Engineer: How does a nanobody grip a site where greasy side chains lie among charged ones, covering the first without leaving the second unpartnered? The target is a bacterial antibiotic biosynthesis monooxygenase.

Target sequence: MNPGIAAAQSEVTVVIDYRARPGNADACRRELTALAAIVVEREPDCHGIELLVDVDDPHRILLVERWSSRAAYFGPHLETPYLNDFRERAAGFVAGPPEIRCWASCDSFAPARPRPA

Starting nanobody: QVQLVESGGGLVQPGGSLRLSCAASGFTFSDHLFSWVRQAPGEGFEWVSSIMPDGETFDGDSAKGRFTTSRDDAKNTLYLQMSNLQPEDTGVYYCATYDMRLLPLRRASWGQGTQVTVSS

A model of the two together, with the target as the first chain:
């Protein structure tokens, strides 16, 4: 059974795993930062983006993006001019296609406020 | 070579229906996401709908309730069934495709479009 309709209508986390070209880790991070800022500013369906760099490999950059639906990401987002602008430059700093995976948030946990000793 | 050819456009009266087709070749059809995009005279492009490799569809506001997107992987063909057409739906309709393995880095490949005119 494929639950695709429910997933398509539900908030999704899109995780994108980039590899920078050798010597281009800083350029890749800067370009992804600039793109992420534009996306969050202009697309109400994007609820936030966390950009992470692997602590042992600065060429590995992970974006964790919250979207109102898969449709918002795979539909109009893909046709935006600023994503196309990024694509024009990407070969200069990205080593190859990133992996993309969509995740449904099941739960989240945060520490309670610290208790007095 | 990726090739997409749209067909099925034409002149139709308000309230009418059309079925658009997009014949695809030069790539593995089942690996691709497809979108319908339209451009009204003098305007920018508007996303109409998309369909995933697994057949899940996503509709834009203009398409909801009136248009149905489908794919026939055996025939390498994408379809847009349009109903209750209105003058505002007039424009050139394009199919566009993305290789799912190359997202988000690669631009879509686009067809040349088919004209839809909704007029009395």
């Amino acid at each position: 059974m494929n639950p695709g309709i429910a997933a398509a209508q539900s908030e999704v986390t899109v995780v994108i795993d980039y590899r920078a070209r050798p010597g281009n880790a800083d350029a890749c991070r800067r370009e992804l930062t600039a793109l992420a800022a534009i996306v969050v500013e202009r697309e109400p369906d994007c609820h936030g983006i966390e950009l992470l760099v692997d602590v042992d490999d600065p060429h590995r950059i992970l974006l964790v993006e919250r979207w109102s639906s898969r449709a918002a990401y795979f539909g109009p987002h893909l046709e935006t001019p600023y994503l196309n602008d990024f694509r024009e430059r990407a070969a200069g700093f990205v080593a190859g296609p990133p992996e993309i995976r969509c995740w449904a948030s099941c739960d989240s946990f945060a520490p309670a406020r610290p208790r007095p000793a | 070579q990726v090739q997409l050819v749209e067909s099925g456009g034409g002149l139709v009266q308000p309230g009418g229906s059309l079925r658009l087709s997009c014949a695809a070749s030069g790539f593995t059809f089942s690996d691709h996401l497809f979108s319908w995009v339209r451009q009204a005279p003098g305007e920018g492009f508007e996303w109409v709908s998309s369909i995933m490799p697994d057949g899940e569809t996503f509709d834009g506001d203009s398409a909801k309730g009136r248009f149905t997107t489908s794919r026939d992987d055996a025939k390498n063909t994408l379809y847009l069934q349009m109903s209750n057409l209105q003058p505002e739906d007039t424009g050139v309709y394009y199919c566009a495709t993305y290789d799912m393995r190359l997202l988000p880095l690669r631009r879509a490949s686009w067809g040349q479009g088919t004209q839809v005119t909704v007029s009395s």

Analyst: Every structure and outcome here is computed, not measured. Numbering runs sequentially along each chain, with no antibody scheme. The nanobody's CDR2 loop meets the target helix around Phe74, while CDR3 reaches target Arg87 and the loop around Pro97. Each variant is compared with the template, the best design so far.

Engineer: What about Glu56Leu, Arg106Lys and Arg107Asp in the nanobody?

Analyst: Glu56 in CDR2 and Arg107 in CDR3 form salt bridges with target Arg70 and Glu88, respectively, and the Arg106 backbone hydrogen-bonds to target Arg87. The variant underperforms in silico. Asp107 pairs with that arginine, but probably cannot repay the loss of both original bridges and the backbone bond.

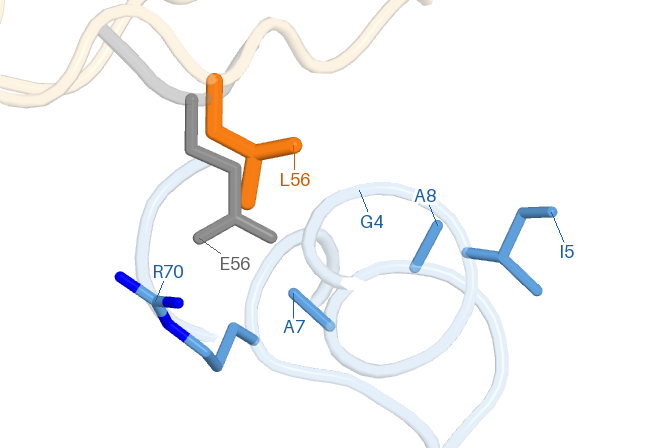
Glu56Leu near target Ala8 and Arg70, with the old side chain gray, the new one orange and target residues blue. These views use one predicted model apiece and draw its polar contacts as dashes; some don't hold up in repeat predictions, and the text doesn't count them.

Engineer: And Tyr98Leu, Pro104Leu and Arg106Glu, all in CDR3?

Analyst: Tyr98 hydrogen-bonds to target Leu78 and Glu79, Pro104 rests on target Pro98 and Ile100, and the backbones at 104 and 106 bond to target Arg87. This set is favored by the calculation and becomes the template. Leu104 additionally reaches target Ile16 and Leu83, Leu98 retains contact with target Leu78, and the backbones of Glu106 and binder Leu103 hold target Arg87. Extra nonpolar burial may outweigh the lost hydrogen bonds, though no swap can be credited alone.

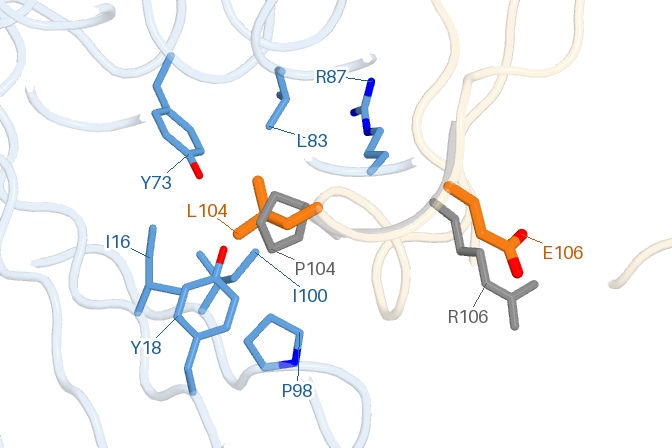
Pro104Leu and Arg106Glu with target Ile16, Leu83, Arg87, Pro98 and Ile100.

Engineer: What do Met52Thr, Phe58Tyr and Leu105Ala do?

Analyst: Met52 and Phe58 in CDR2 lean on target Phe74, while Leu105 covers target Val94, Pro97 and Pro98. The swaps are predicted to be very harmful. No reliable pose emerges, perhaps because two nonpolar patches are weakened at once.

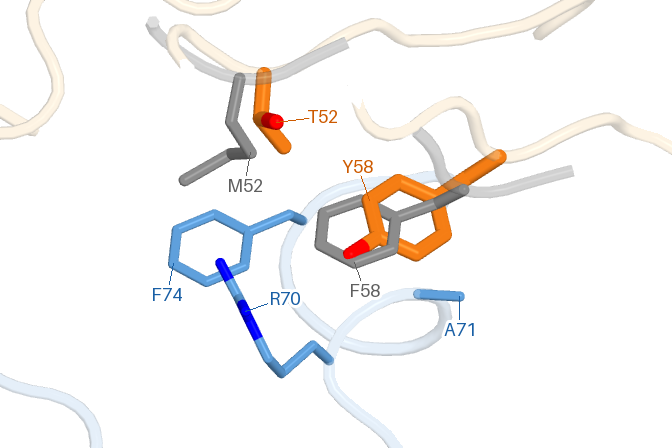
Phe58Tyr and Met52Thr beside target Arg70, Ala71 and Phe74.

Engineer: How about Asp99Asn, Met100Pro and Ala108Pro?

Analyst: In CDR3, Asp99 has no steady partner, Met100 grazes target Phe74, and Ala108 grazes target Glu79. The combination is expected to reduce affinity. Pro108 makes only glancing contacts, and Asn99 and Pro100 make no lasting ones. Binder Ser35 gains a hydrogen bond to target Glu79, while binder Arg101 leaves target Pro97. The cost may lie in loop shape.

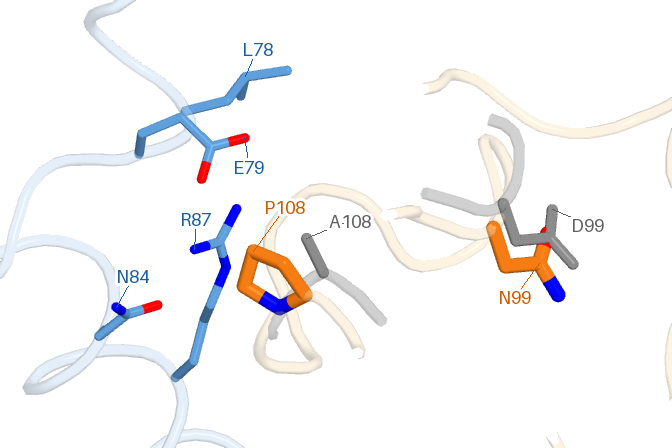
Ala108Pro and Asp99Asn with target Leu78, Glu79, Asn84 and Arg87.

Engineer: What happens with Leu104Ile alone?

Analyst: Leu104 sits among target Ile16, Leu83, Pro98 and Ile100. Its isomer is strongly disfavored by the calculation. It trades target Ile100 for Tyr18, and binder Leu103 and Arg101 lose target Leu78 and Pro97. Branching nearer the backbone probably shifts the neighboring residues.

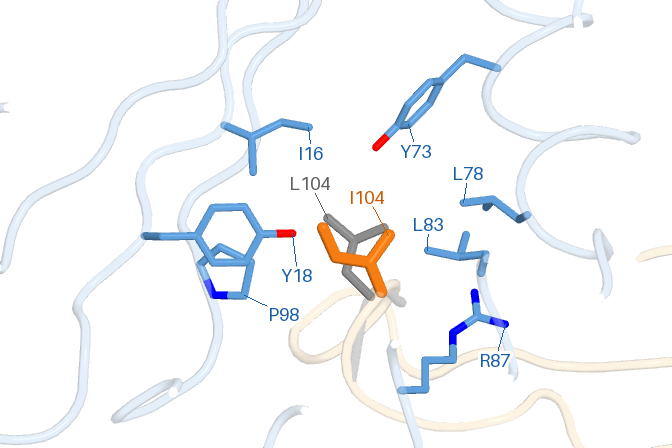
Leu104Ile among target Ile16, Tyr18, Leu83 and Pro98.

Engineer: And Arg107Ile?

Analyst: Arg107 lies against target Asn84 and pairs with target Glu88. The swap is predicted to destabilize the complex greatly. Isoleucine touches target Arg87 and Glu88 but offers them no charge, which suggests that the salt bridge matters.

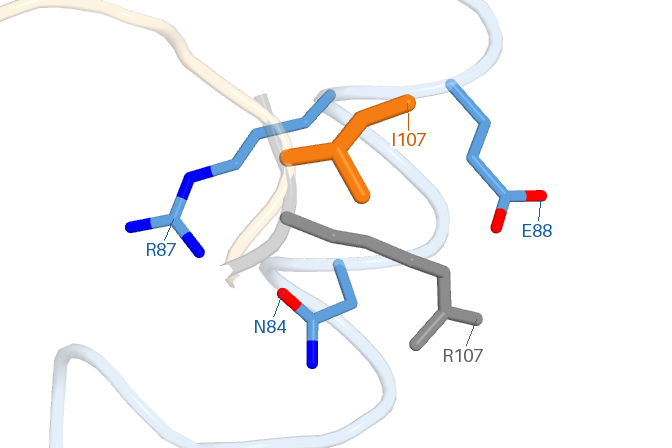
Arg107Ile beside target Asn84, Arg87 and Glu88.

Engineer: How does Leu103Tyr fare?

Analyst: Leu103 nestles against target Phe74, Leu78 and Ile100. Tyrosine underperforms badly in silico. It gains a hydrogen bond to target Tyr73 but gives up Phe74, and binder Leu104 loses target Ile100. The larger ring seems to disturb the fit around it.

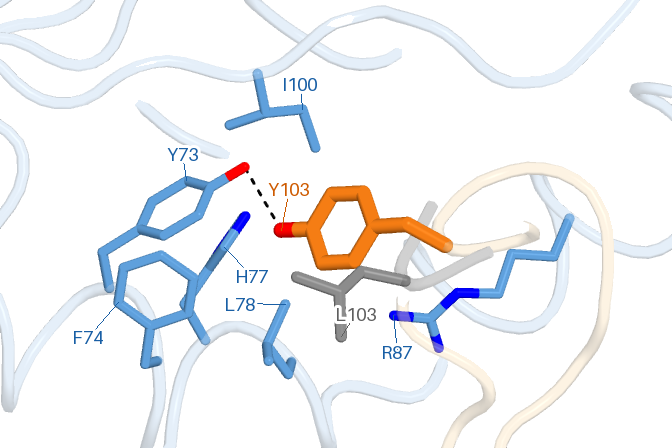
Leu103Tyr among target Tyr73, Phe74, Leu78 and Ile100.

Engineer: What about Leu105Val?

Analyst: Leu105 spans Val94, Pro97 and Pro98 in the target loop. Valine is predicted to be harmful. Of those partners it keeps only Pro97, adding target Ala90, so it is probably too short to cover the patch.

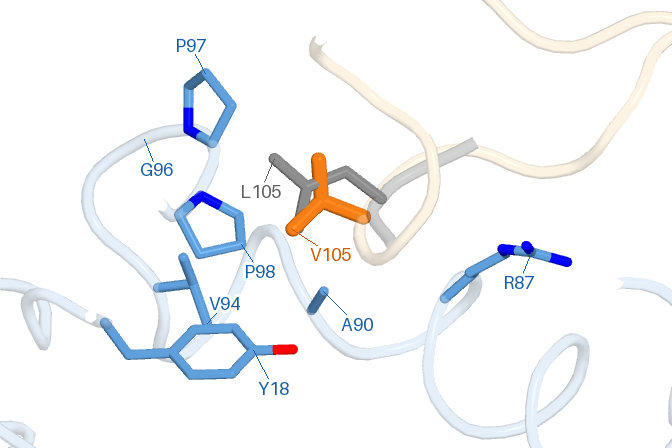
Leu105Val with target Ala90, Val94, Pro97 and Pro98.

Engineer: Take Leu98Asp, Arg101Trp and Leu105Asp together.

Analyst: Leu98 touches target Leu78, while Arg101 and Leu105 share target Pro97. This variant is expected to reduce affinity sharply. Its placement is uncertain, but burying carboxylates against nonpolar surfaces would plausibly be costly, since they must shed water.

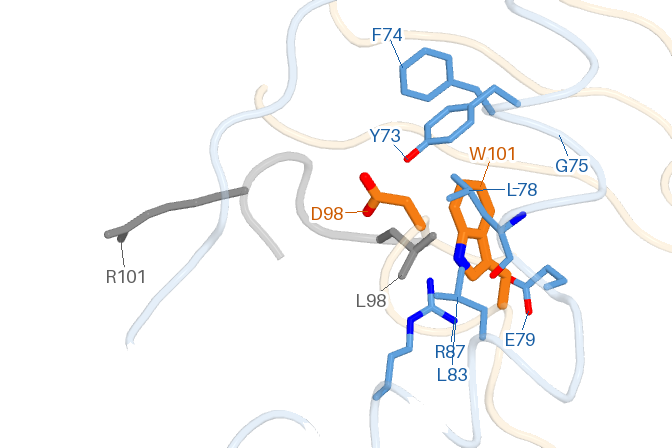
Arg101Trp and Leu98Asp laid onto the template's pose, with target Phe74, Leu78 and Glu79.

Engineer: And Leu33Tyr, Phe58Asp and Leu105Ser?

Analyst: Leu33 in CDR1 and Phe58 both meet target Phe74, and Leu105 covers the target loop. The calculation heavily disfavors the trio. There is no trustworthy pose to inspect, though more polar side chains may undermine both greasy patches.

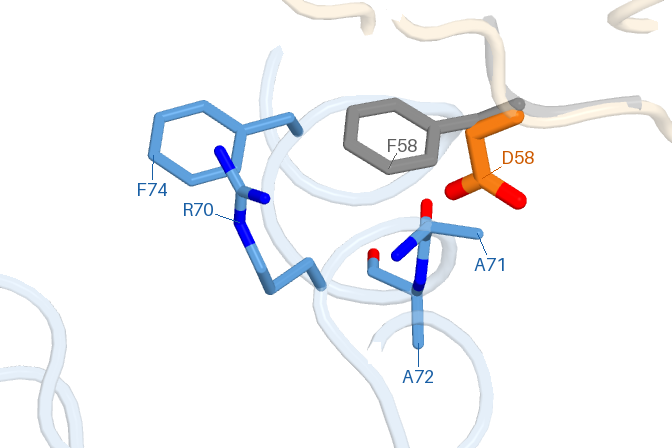
Phe58Asp laid onto the template's pose, near target Arg70, Ala71 and Phe74.

Engineer: What comes of Leu103Trp, Leu105Val and Ala108His?

Analyst: The leucines contact the target's Phe74 and Pro97 patches, and Ala108 skims target Glu79. These swaps are predicted to be highly harmful. Trp103 adds target Tyr73 and His108 hydrogen-bonds to target Glu79, but Val105 misses target Val94 and Pro97, and binder Leu98 loses target Leu78. Valine is already disfavored alone, and tryptophan's bulk may add strain.

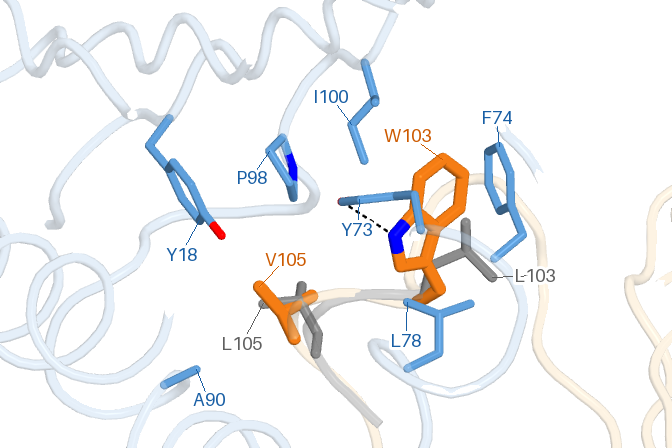
Leu103Trp and Leu105Val with target Tyr73, Phe74, Ala90 and Pro98.

Engineer: How about Phe58Tyr, Leu104Asp and Leu105Tyr?

Analyst: Phe58 lies on target Arg70, Ala71 and Phe74, and both leucines adjoin target Pro98. In silico, the variant underperforms by a wide margin. It finds no dependable pose. A charge in the nonpolar pocket at binder position 104 is a reasonable suspect, though it is not isolated.

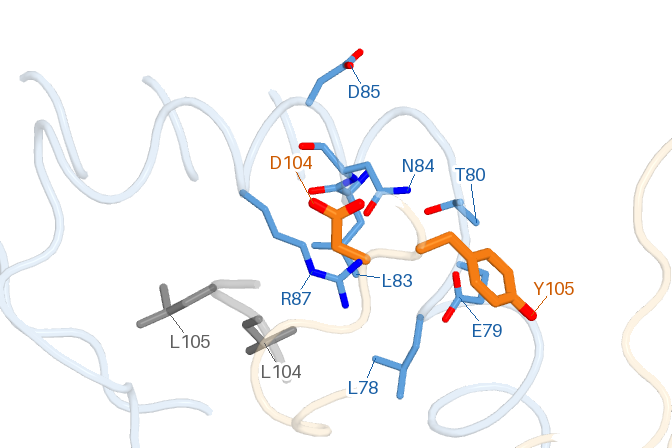
Leu104Asp and Leu105Tyr laid onto the template's pose, with target Leu78, Leu83 and Arg87.

Engineer: And Met52Leu, Glu56Tyr and Leu98Val?

Analyst: The original residues meet target Phe74, Arg70 and Leu78, respectively. The set is predicted to destabilize the complex severely. Leu52 keeps its partner, Tyr56 exchanges the salt bridge for a hydrogen bond to the backbone of target Ala8, and Val98 has no steady contact. Either loss could be responsible.

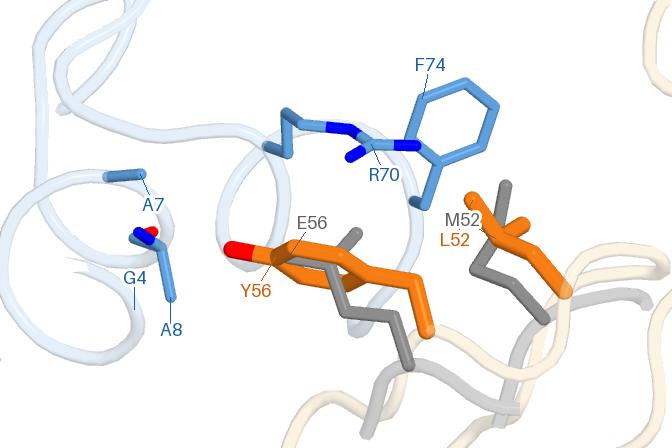
Glu56Tyr and Met52Leu near target Ala8, Arg70 and Phe74.

Engineer: What does Ala108Pro do by itself?

Analyst: Ala108 only brushes target Glu79. Proline is expected to enhance affinity, and this variant becomes the template. It lightly touches target Leu78, Glu79, Asn84 and Arg87, while binder Arg101 loses target Pro97. Those contacts hardly explain the gain, but proline may stiffen CDR3 in a useful shape. The earlier setback with this swap therefore probably comes from Asp99Asn, Met100Pro or their interplay with it.

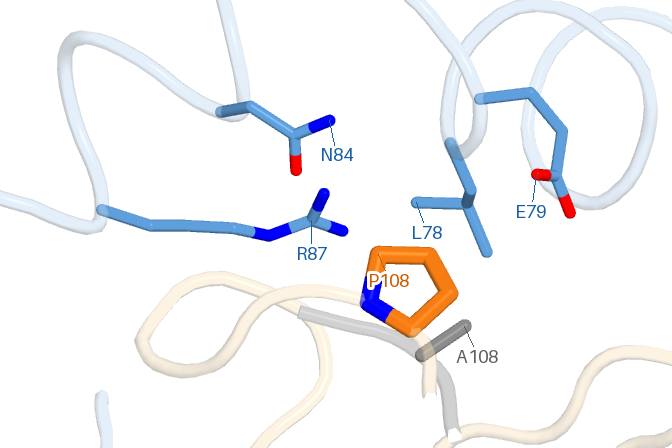
Ala108Pro beside target Leu78, Glu79, Asn84 and Arg87.

Engineer: And Leu33Phe?

Analyst: Leu33 rests on target Phe74. The swap is predicted to be harmless but about neutral, so the template stays. Phe33 also reaches target Leu78, and binder Ser50 bonds to the backbone of target Phe74, but binder Leu98 loses its hold on target Leu78. The changes may cancel.

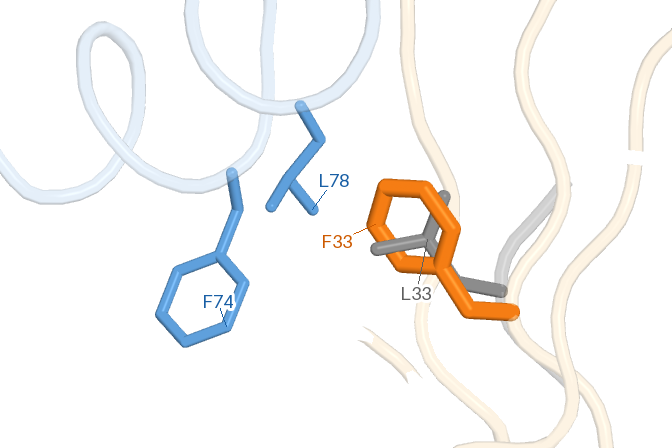
Leu33Phe with target Phe74 and Leu78.

Engineer: What about Ser50Trp, Met52Val and Phe58Asp in CDR2?

Analyst: Ser50 grazes target Phe74 and Gly75, while Met52 and Phe58 press on that phenylalanine. The variant is strongly disfavored by the calculation. Trp50 covers target Phe74 through Pro76 and Val52 keeps its contact, but Asp58 retains only target Ala71. Losing the ring at 58 may outweigh the added packing.

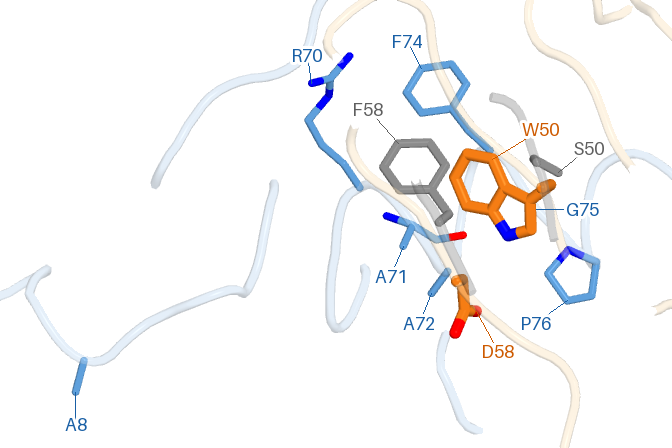
Ser50Trp and Phe58Asp with target Arg70, Ala71, Phe74, Gly75 and Pro76.

Engineer: Which design is best overall?

Analyst: The one carrying Tyr98Leu, Pro104Leu, Arg106Glu and Ala108Pro. It far outperforms the start in silico, and its interface is confidently predicted.

Final nanobody: QVQLVESGGGLVQPGGSLRLSCAASGFTFSDHLFSWVRQAPGEGFEWVSSIMPDGETFDGDSAKGRFTTSRDDAKNTLYLQMSNLQPEDTGVYYCATLDMRLLLLERPSWGQGTQVTVSS

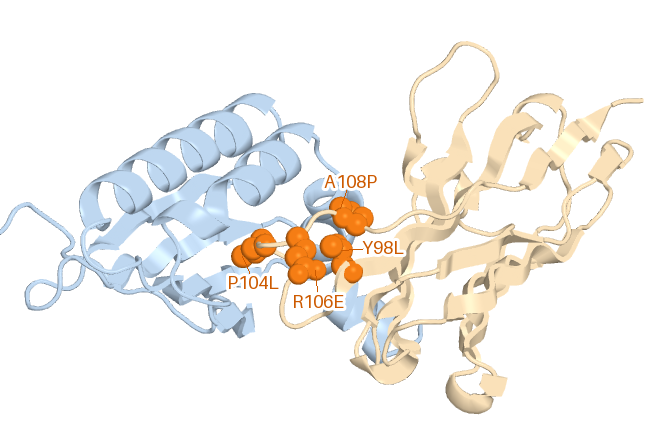
The final complex, with the target pale blue, the binder pale orange and side chains that differ from the start as orange spheres.

Engineer: So what does this target want from a binder?

Analyst: The predictions favor a closely fitted nonpolar center built from binder leucines: Leu103 on target Phe74 and Leu78, Leu104 among target Ile16, Leu83 and Ile100, and Leu105 across the target's Pro97 loop. Binder Leu33, Met52 and Phe58 surround target Phe74, with phenylalanine tolerated at 33. Binder Trp47 and Leu98 extend the cover to target Pro76 and Leu78.

At the edges, they favor complementary charges, most clearly binder Arg107 with target Glu88 and, less certainly, binder Glu56 with target Arg70. The preferred design also offers backbone hydrogen bonds to target Arg87 and has proline at 108.

They argue against large aromatics at binder position 103, isoleucine at 104, valine at 105 and a nonpolar replacement at 107. Combined swaps also warn against aspartate on the greasy patches. A new hydrogen bond is no assurance of better predicted binding when existing packing or a salt bridge is lost with it.